The starting design was a 122-residue nanobody (VHH), modelled against a bacterial SCP2 domain-containing protein.

Target sequence: MATIKEVMESLPGIFKPGKAKGWNRVILFDLGGEEPSKWTLTIQDGAASVEEGETTKPRLIITGNSEHIVQMFTGEVPPMKLVNSRKVKMKGPMMDSIAFSGLWDIPKKG

Starting nanobody: EVQLVESGGGLVQPGGSLRLSCAASGFTISTTYAAWYRQAPGKGRELVAGIYATSPTYYADSVKGRFTISRDNAKNTLYLQMNSLRPEDTAVYYCAANIRERDGTRRVRAYWGQGTLVTVSS

Backbone model:
């Protein structure tokens, strides 16, 4: 099973750059659960980068337990199921939440 | 200096096999998320397979059961074994790795190779 650190550090590679042209945002992941952590995802000029730690003025805040974020980005649980059950929440402008959701190549476990 | 160099592409008949290699230098590939992507003519780049540092592997639905991602840590090399190839697998295949910058930030970014062409045709 991939760890939350590995999953967060994979985000630059599973990012779809063509879907985010001109979309420049800083996103905070504020994660709880068994492995609490904070991560800053920066999307700029069609590229993504990630670092551990928080930011003071994120455009979008993603909250949830680290276990569920791992499930989401590894394709183990569909993102809509996690959002509908309130295990993953997004705070920020609705149009940014919608754009964010389309940015990822979510693999399936082999 | 970080480099990713793909090799092993070529022309192959449907049903055939190829093994792609990605030689990494300037970092240790076993400590990163590493992946293969492909881009067919006129299409966007898509994820083919990925491997996490702790070794879980993941595949696109279109290749699951036919392709295997692996790495040889002693050679610092990522592989993609492609079996039962189909014409729709024709694409340029790219190696990528997610690497922590050494510039005093703690930022992780994706780095890409130049690609190797695979053509599946009769």
């Amino acid at each position: 099973m991939a760890t939350i650190k590995e999953v967060m550090e994979s985000l630059p590679g599973i990012f779809k750059p063509g879907k985010a042209k001109g979309w420049n945002r800083v996103i905070l992941f504020d994660l709880g659960g068994e492995e609490p952590s904070k991560w800053t995802l920066t999307i700029q000029d069609g590229a993504a980068s990630v670092e551990e730690g928080e930011t003071t003025k994120p455009r979008l805040i993603i909250t949830g337990n680290s276990e569920h974020i791992v499930q989401m980005f590894t394709g183990e649980v569909p993102p809509m199921k996690l959002v509908n059950s309130r295990k993953v929440k997004m705070k920020g402008p609705m149009m940014d939440s919608i754009a964010f959701s389309g940015l990822w190549d979510i693999p399936k476990k082999g | 200096e970080v480099q990713l160099v793909e090799s092993g592409g070529g022309l192959v008949q449907p049903g055939g096999s190829l093994r792609l290699s990605c030689a990494a230098s300037g970092f240790t590939i076993s400590t990163t998320y590493a992946a293969w992507y492909r881009q067919a003519p006129g299409k966007g780049r898509e994820l083919v397979a990925g491997i996490y540092a702790t070794s879980p592997t993941y595949y696109a639905d279109s290749v699951k059961g036919r392709f295997t991602i692996s790495r040889d840590n002693a050679k610092n090399t990522l592989y993609l074994q492609m079996n039962s190839l189909r014409p729709e697998d024709t694409a340029v295949y790219y190696c990528a790795a997610n690497i922590r910058e050494r510039d005093g930030t703690r930022r992780v970014r994706a780095y890409w190779g130049q690609g190797t062409l695979v053509t599946v045709s009769s």

Every structure here was computed, and every effect on binding is a prediction from those models, not a measurement. Residues are numbered sequentially along each chain, not by an antibody scheme.

The binder's CDR2 lay against the target's first helix, with Y52 resting on target A2, E6, V7 and S10, and T54 hydrogen-bonding to target E6. Binder Y58 and Y59 ran beside the target's C-terminal tail. In CDR3, R100 formed a salt bridge with target E9, V108 paired backbones with target strand residue V50, and A110 sat on target P12. The framework also took part, including a hydrogen bond from Y37 to the backbone of target G13.

Trial 1, Y33F/R109V, was predicted to bind worse than the start. Binder F33 still touched target S10 and I14, and V109 still touched target S49. The swaps removed a hydroxyl and a positive charge, but the contacts did not explain the decline. The starting design remained the current lead.

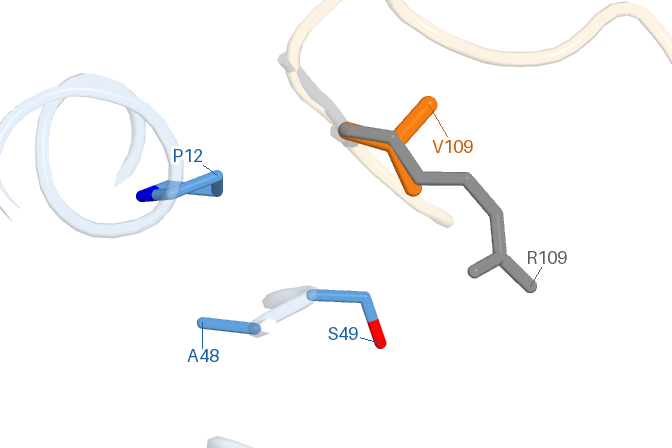
R109V beside target P12, A48 and S49, with the old side chain gray, the new one orange and target residues blue. Dashes in these pictures mark polar contacts in a single prediction; the description keeps to bonds found in a majority of the models.

Trial 2, T54S, came out ahead in the prediction and became the current lead. Serine kept both the backbone and side-chain hydrogen bonds to target E6, while giving up threonine's packing against it. Elsewhere, binder L47 gained a backbone hydrogen bond to target D105, and R107 met target E51. A small hydroxyl side chain seemed sufficient beside E6, with the methyl group dispensable.

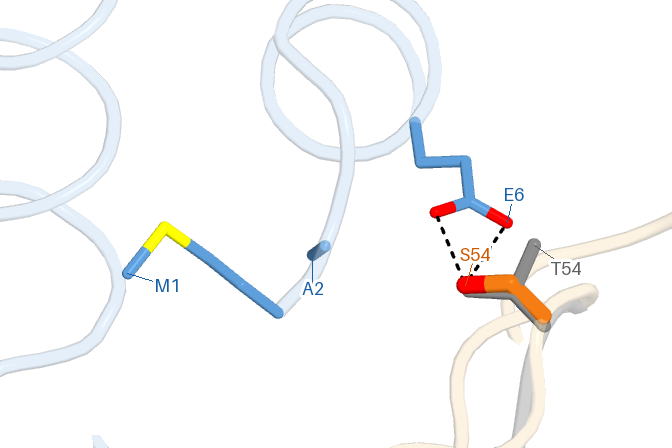
T54S with target M1, A2 and E6.

In trial 3, A53P was predicted to be helpful, and it joined T54S in the current lead. Alanine had only grazed target E6, whereas proline packed against it. The ring may also have steadied CDR2 by restricting its backbone. The gain came despite lost contacts along the target's tail, including the backbone hydrogen bond between binder T57 and target G110.

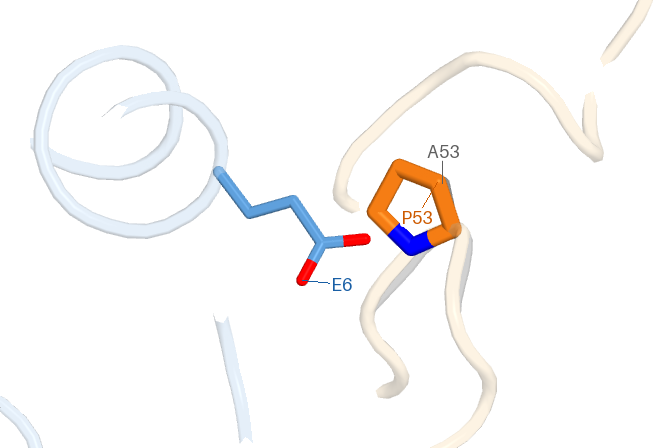
A53P next to target E6.

Trial 4, Y52A/P53R, was predicted to bind far worse and was dropped. The variant could not be placed reliably on the target, so its contacts were unknown. It had lost the aromatic ring that covered target A2, E6, V7 and S10, and carried a long, charged side chain where proline had met target E6. Either change could have been responsible.

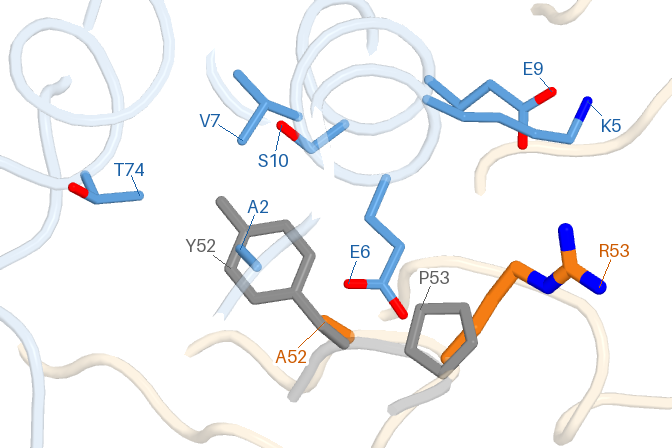
Y52A/P53R among target A2, E6, V7, E9 and S10.

Trial 5, P56D, was predicted to be very harmful. Binder P56 had rested on target M1 and A2, and with aspartate no dependable binding arrangement emerged. Proline may have been holding a turn in CDR2, or a carboxylate may have been costly to shield from water there. The current lead kept P56.

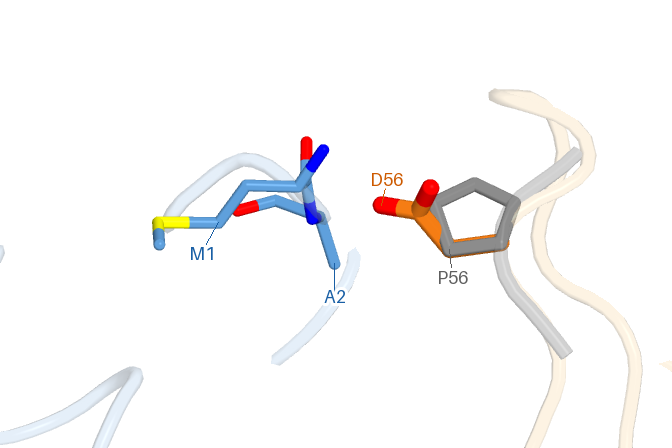
P56D near target M1 and A2, with the variant laid onto the earlier design's pose.

With A110Y in trial 6, the modelled interaction got much weaker, and the swap was discarded. Alanine had touched target P12, while tyrosine reached both P12 and G13. Contacts were added elsewhere too, including a hydrogen bond from binder Y52 to target S10, so lost contact was not the explanation. The large ring may have been hard to accommodate so close to the helix.

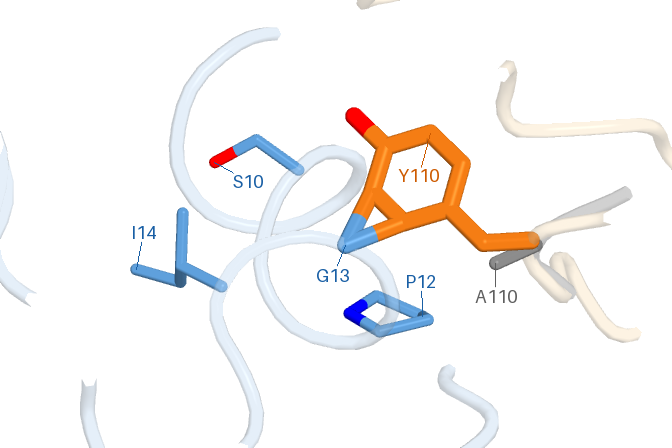
A110Y with target S10, P12, G13 and I14.

Trial 7, Y33L/Y58P, came out behind in the prediction. Binder L33 kept target S10 but no longer reached I14, and P58 touched target K109 in place of T74 and P107. Binder N98 also lost its hydrogen bond to the backbone of target E9. Both swaps removed aromatic surface, and proline may have distorted the stretch beside the target's tail, but their effects could not be separated. Neither was kept.

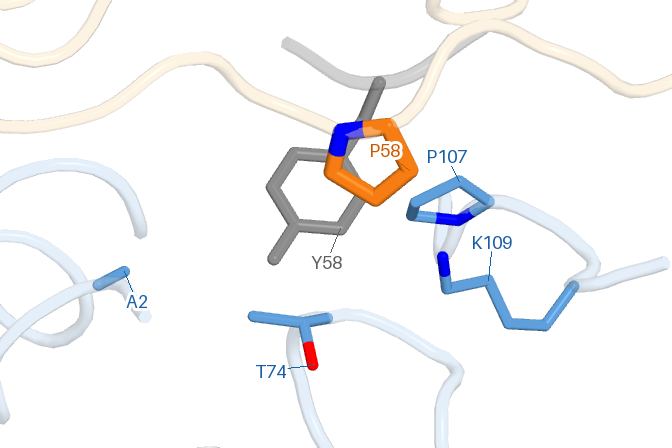
Y58P with target A2, T74, P107 and K109.

Trial 8, P53H/R106N, was predicted to bind much more weakly and was set aside. No trustworthy pose was found. In the current lead, P53 packed against target E6, while R106 only skimmed target V50, E51 and E52. That made losing the proline the more natural suspect, although here, as in trial 4, it was not replaced alone.

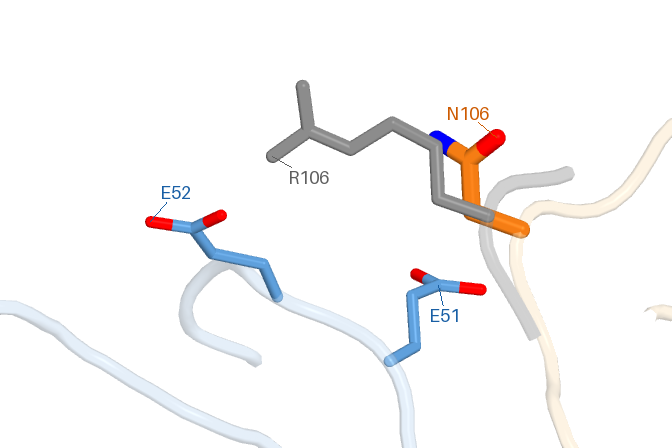
R106N near target E51 and E52.

Trial 9, Y58R/A110P, was predicted to bind more tightly, and both swaps entered the current lead alongside A53P and T54S. Binder R58 kept tyrosine's contacts with target T74 and P107 and extended along K108 and K109. It also hydrogen-bonded to the backbone of target T74 and formed a salt bridge with target E76. Arginine plausibly suited this spot because it offers a long stem for packing and a charged tip for polar partners. Binder P110 sat on target P12 as alanine had, and may have stiffened CDR3. Some packing was lost, including binder Y33 on target I14. The new contacts centred on R58, but the gain could be credited only to the pair.

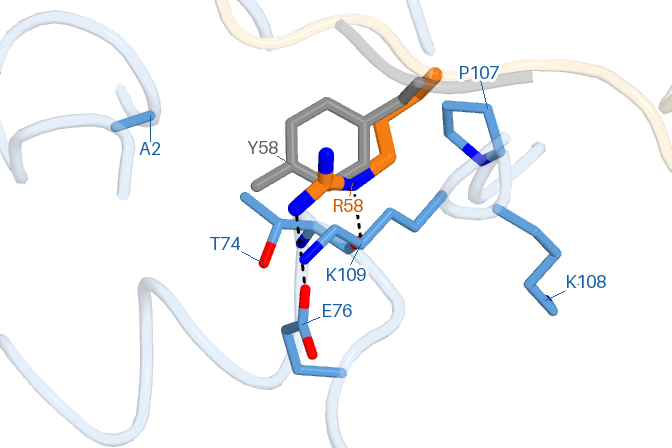
Y58R with target T74, E76, P107, K108 and K109.

In trial 10, Y52F/R58L weakened the modelled interaction and was not kept. Binder F52 touched the same target residues as tyrosine: A2, E6, V7, S10 and T74. Binder L58 held on to target T74 and P107, but lost the hydrogen bond, the salt bridge and the reach to K108 and K109. Binder E46 also came close to target D105, a like charge. The losses at 58 offered a likely cost, though the missing hydroxyl at 52 could also have mattered.

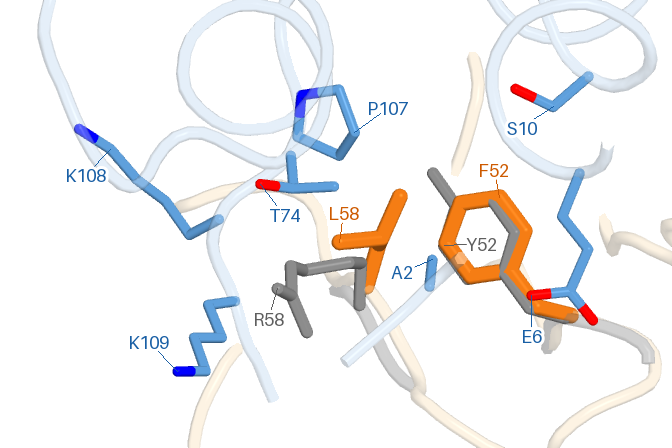
Y52F/R58L with target A2, E6, S10, T74, P107, K108 and K109.

Trial 11, Y52F alone, was predicted to bind worse. The ring stayed on target A2, E6 and V7 but left S10 and T74. Binder R58 lost its salt bridge with target E76, and E46 again approached target D105. The hydroxyl may have helped seat the ring among polar neighbours, and Y52 was retained. Since this swap was unfavorable by itself, trial 10 could not be blamed on R58L alone.

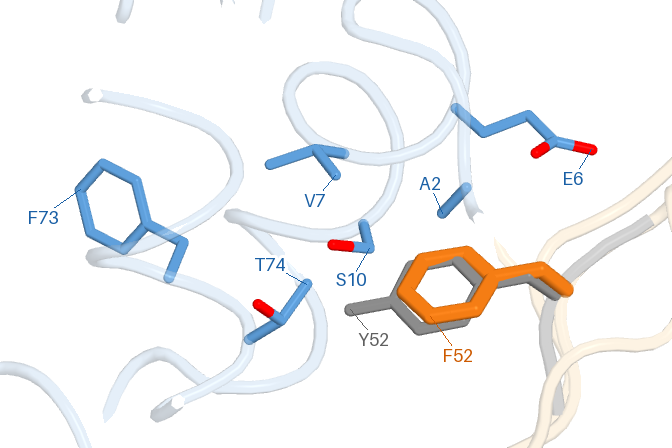
Y52F among target A2, E6, V7, S10, F73 and T74.

Trial 12, Y33F, was predicted to be harmless but brought no clear gain, so the current lead stood. Either ring rested on target S10, suggesting that this hydroxyl mattered little, even though some packing was lost elsewhere. In hindsight this pointed toward R109V as the liability in trial 1, with the caveat that the surrounding design had since changed.

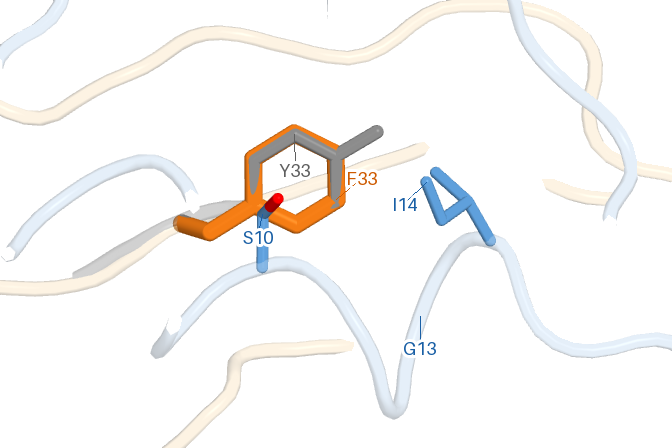
Y33F beside target S10, G13 and I14.

Trial 13, T105G, left predicted binding about the same and was not adopted. Binder T105 had only brushed target E51, and glycine made no consistent contact. Binder R106 gained a salt bridge with target E51, while V108 lost its packing on target V50. Position 105 appeared peripheral to the interface.

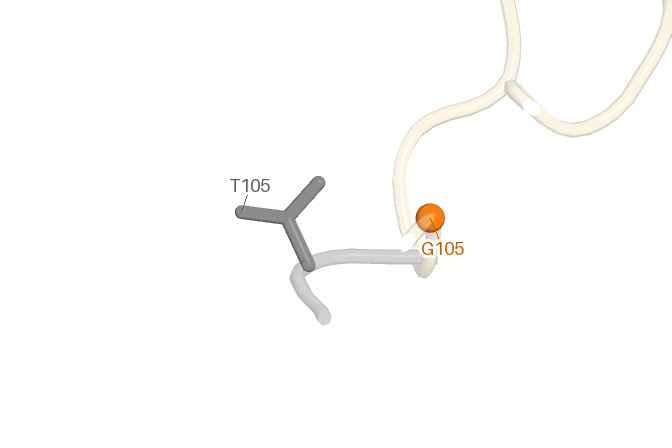
T105G, with the old binder laid onto the new pose and no target residue close enough to be drawn.

Trial 14, V108G/R109S, came out far behind in the prediction and was dropped. Binder V108 had packed against target E9 and V50 and hydrogen-bonded to the V50 backbone. Glycine did neither, making only glancing contact with target P12, A48 and S49. Binder S109 formed a backbone hydrogen bond with target A48, which arginine had hardly touched. This suggested that CDR3 had slipped along the target strand, perhaps for lack of valine as an anchor. The salt bridge from binder R58 to target E76 was also lost.

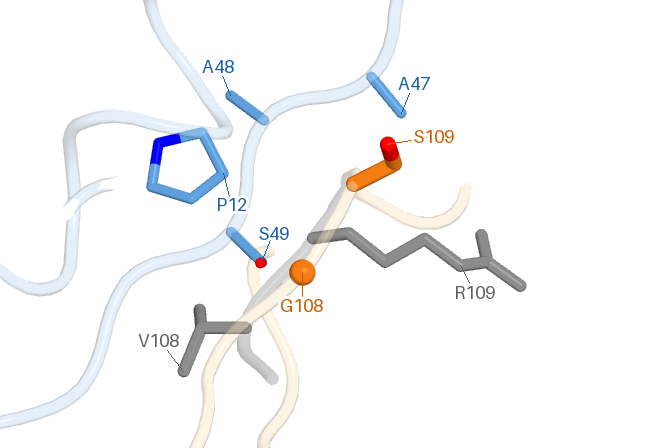
V108G/R109S near target P12, A47, A48 and S49, with the old binder laid onto the new pose.

In trial 15, V108E was predicted to be strongly harmful, leaving the current lead unchanged. The variant had no reliable placement on the target. In valine's position, glutamate would have put a negative charge beside acidic E9 and nonpolar V50 of the target, a probable mismatch with both.

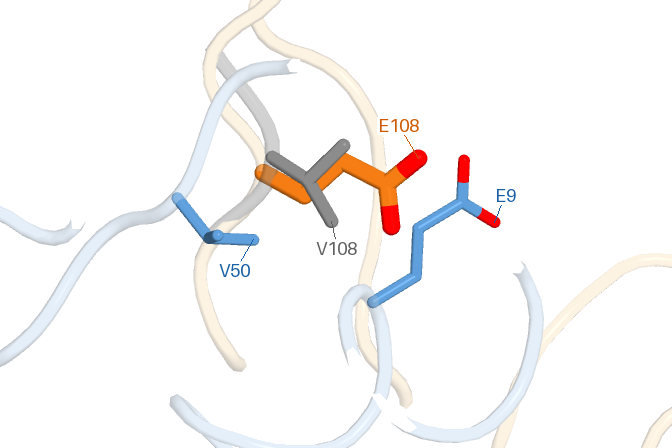
V108E with target E9 and V50.

Trial 16, N98S, was predicted to bind more weakly and was not carried forward. Asparagine had hydrogen-bonded to the backbone of target E9, whereas the shorter serine bonded to that of G13. Nearby packing shifted, and binder R58 lost its salt bridge with target E76. The amide's longer reach may have helped hold the binder in position on the helix.

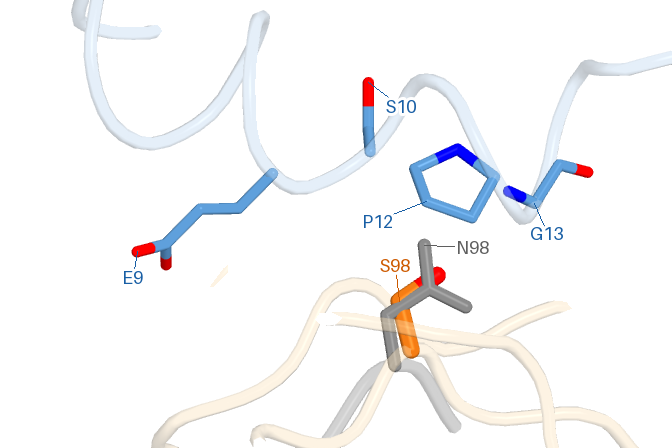
N98S with target E9, S10, P12 and G13.

With V108F in trial 17, the modelled interaction got far weaker, and valine stayed. Phenylalanine preserved the backbone hydrogen bond to target V50 and the contact with E9, but no longer packed on V50. Binder R100 lost its salt bridge with target E9, and new polar contacts from binder R107 to target T42 and E51 evidently did not compensate. Being hydrophobic seemed insufficient at 108 without valine's compact, branched shape.

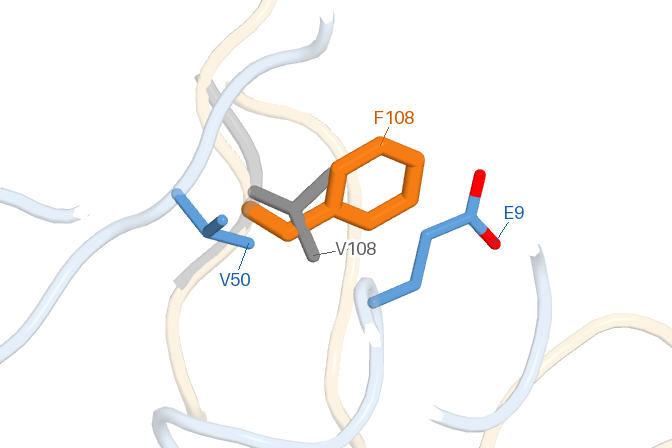
V108F beside target E9 and V50.

The best design overall was the one from trial 9, carrying A53P/T54S/Y58R/A110P. It was predicted to bind far better than the start, and its interface was modelled with confidence.

Final nanobody: EVQLVESGGGLVQPGGSLRLSCAASGFTISTTYAAWYRQAPGKGRELVAGIYPSSPTRYADSVKGRFTISRDNAKNTLYLQMNSLRPEDTAVYYCAANIRERDGTRRVRPYWGQGTLVTVSS

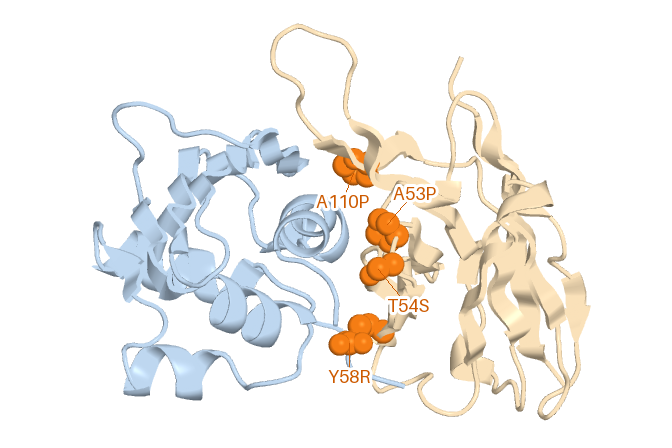
The whole final complex, with the target pale blue, the binder pale orange and the side chains that differ from the start as orange spheres.

The predictions favored a binder that covered the target's first helix while pairing backbones with target V50 on one side and K108 on the other, through binder V108 and Y59. In CDR2, they favored tyrosine with its hydroxyl at 52, proline at 53 and serine at 54 against target E6, and proline retained at 56. Arginine at 58, reaching target T74 and E76, was favored together with a compact proline at 110 on target P12. CDR3 did best with asparagine at 98 to reach the helix backbone and a small, branched, nonpolar valine at 108. Binder position 33 accepted tyrosine or phenylalanine, and 105 tolerated glycine.

The changes to avoid, by these predictions, were a large ring at binder 108 or 110, an acidic side chain at 56 or 108, loss of the hydroxyl at 52 and shortening of 98 to serine. Paired swaps that removed P53 or V108 also fared very poorly. Close to this target's helix, side-chain fit appeared to matter more than added contact.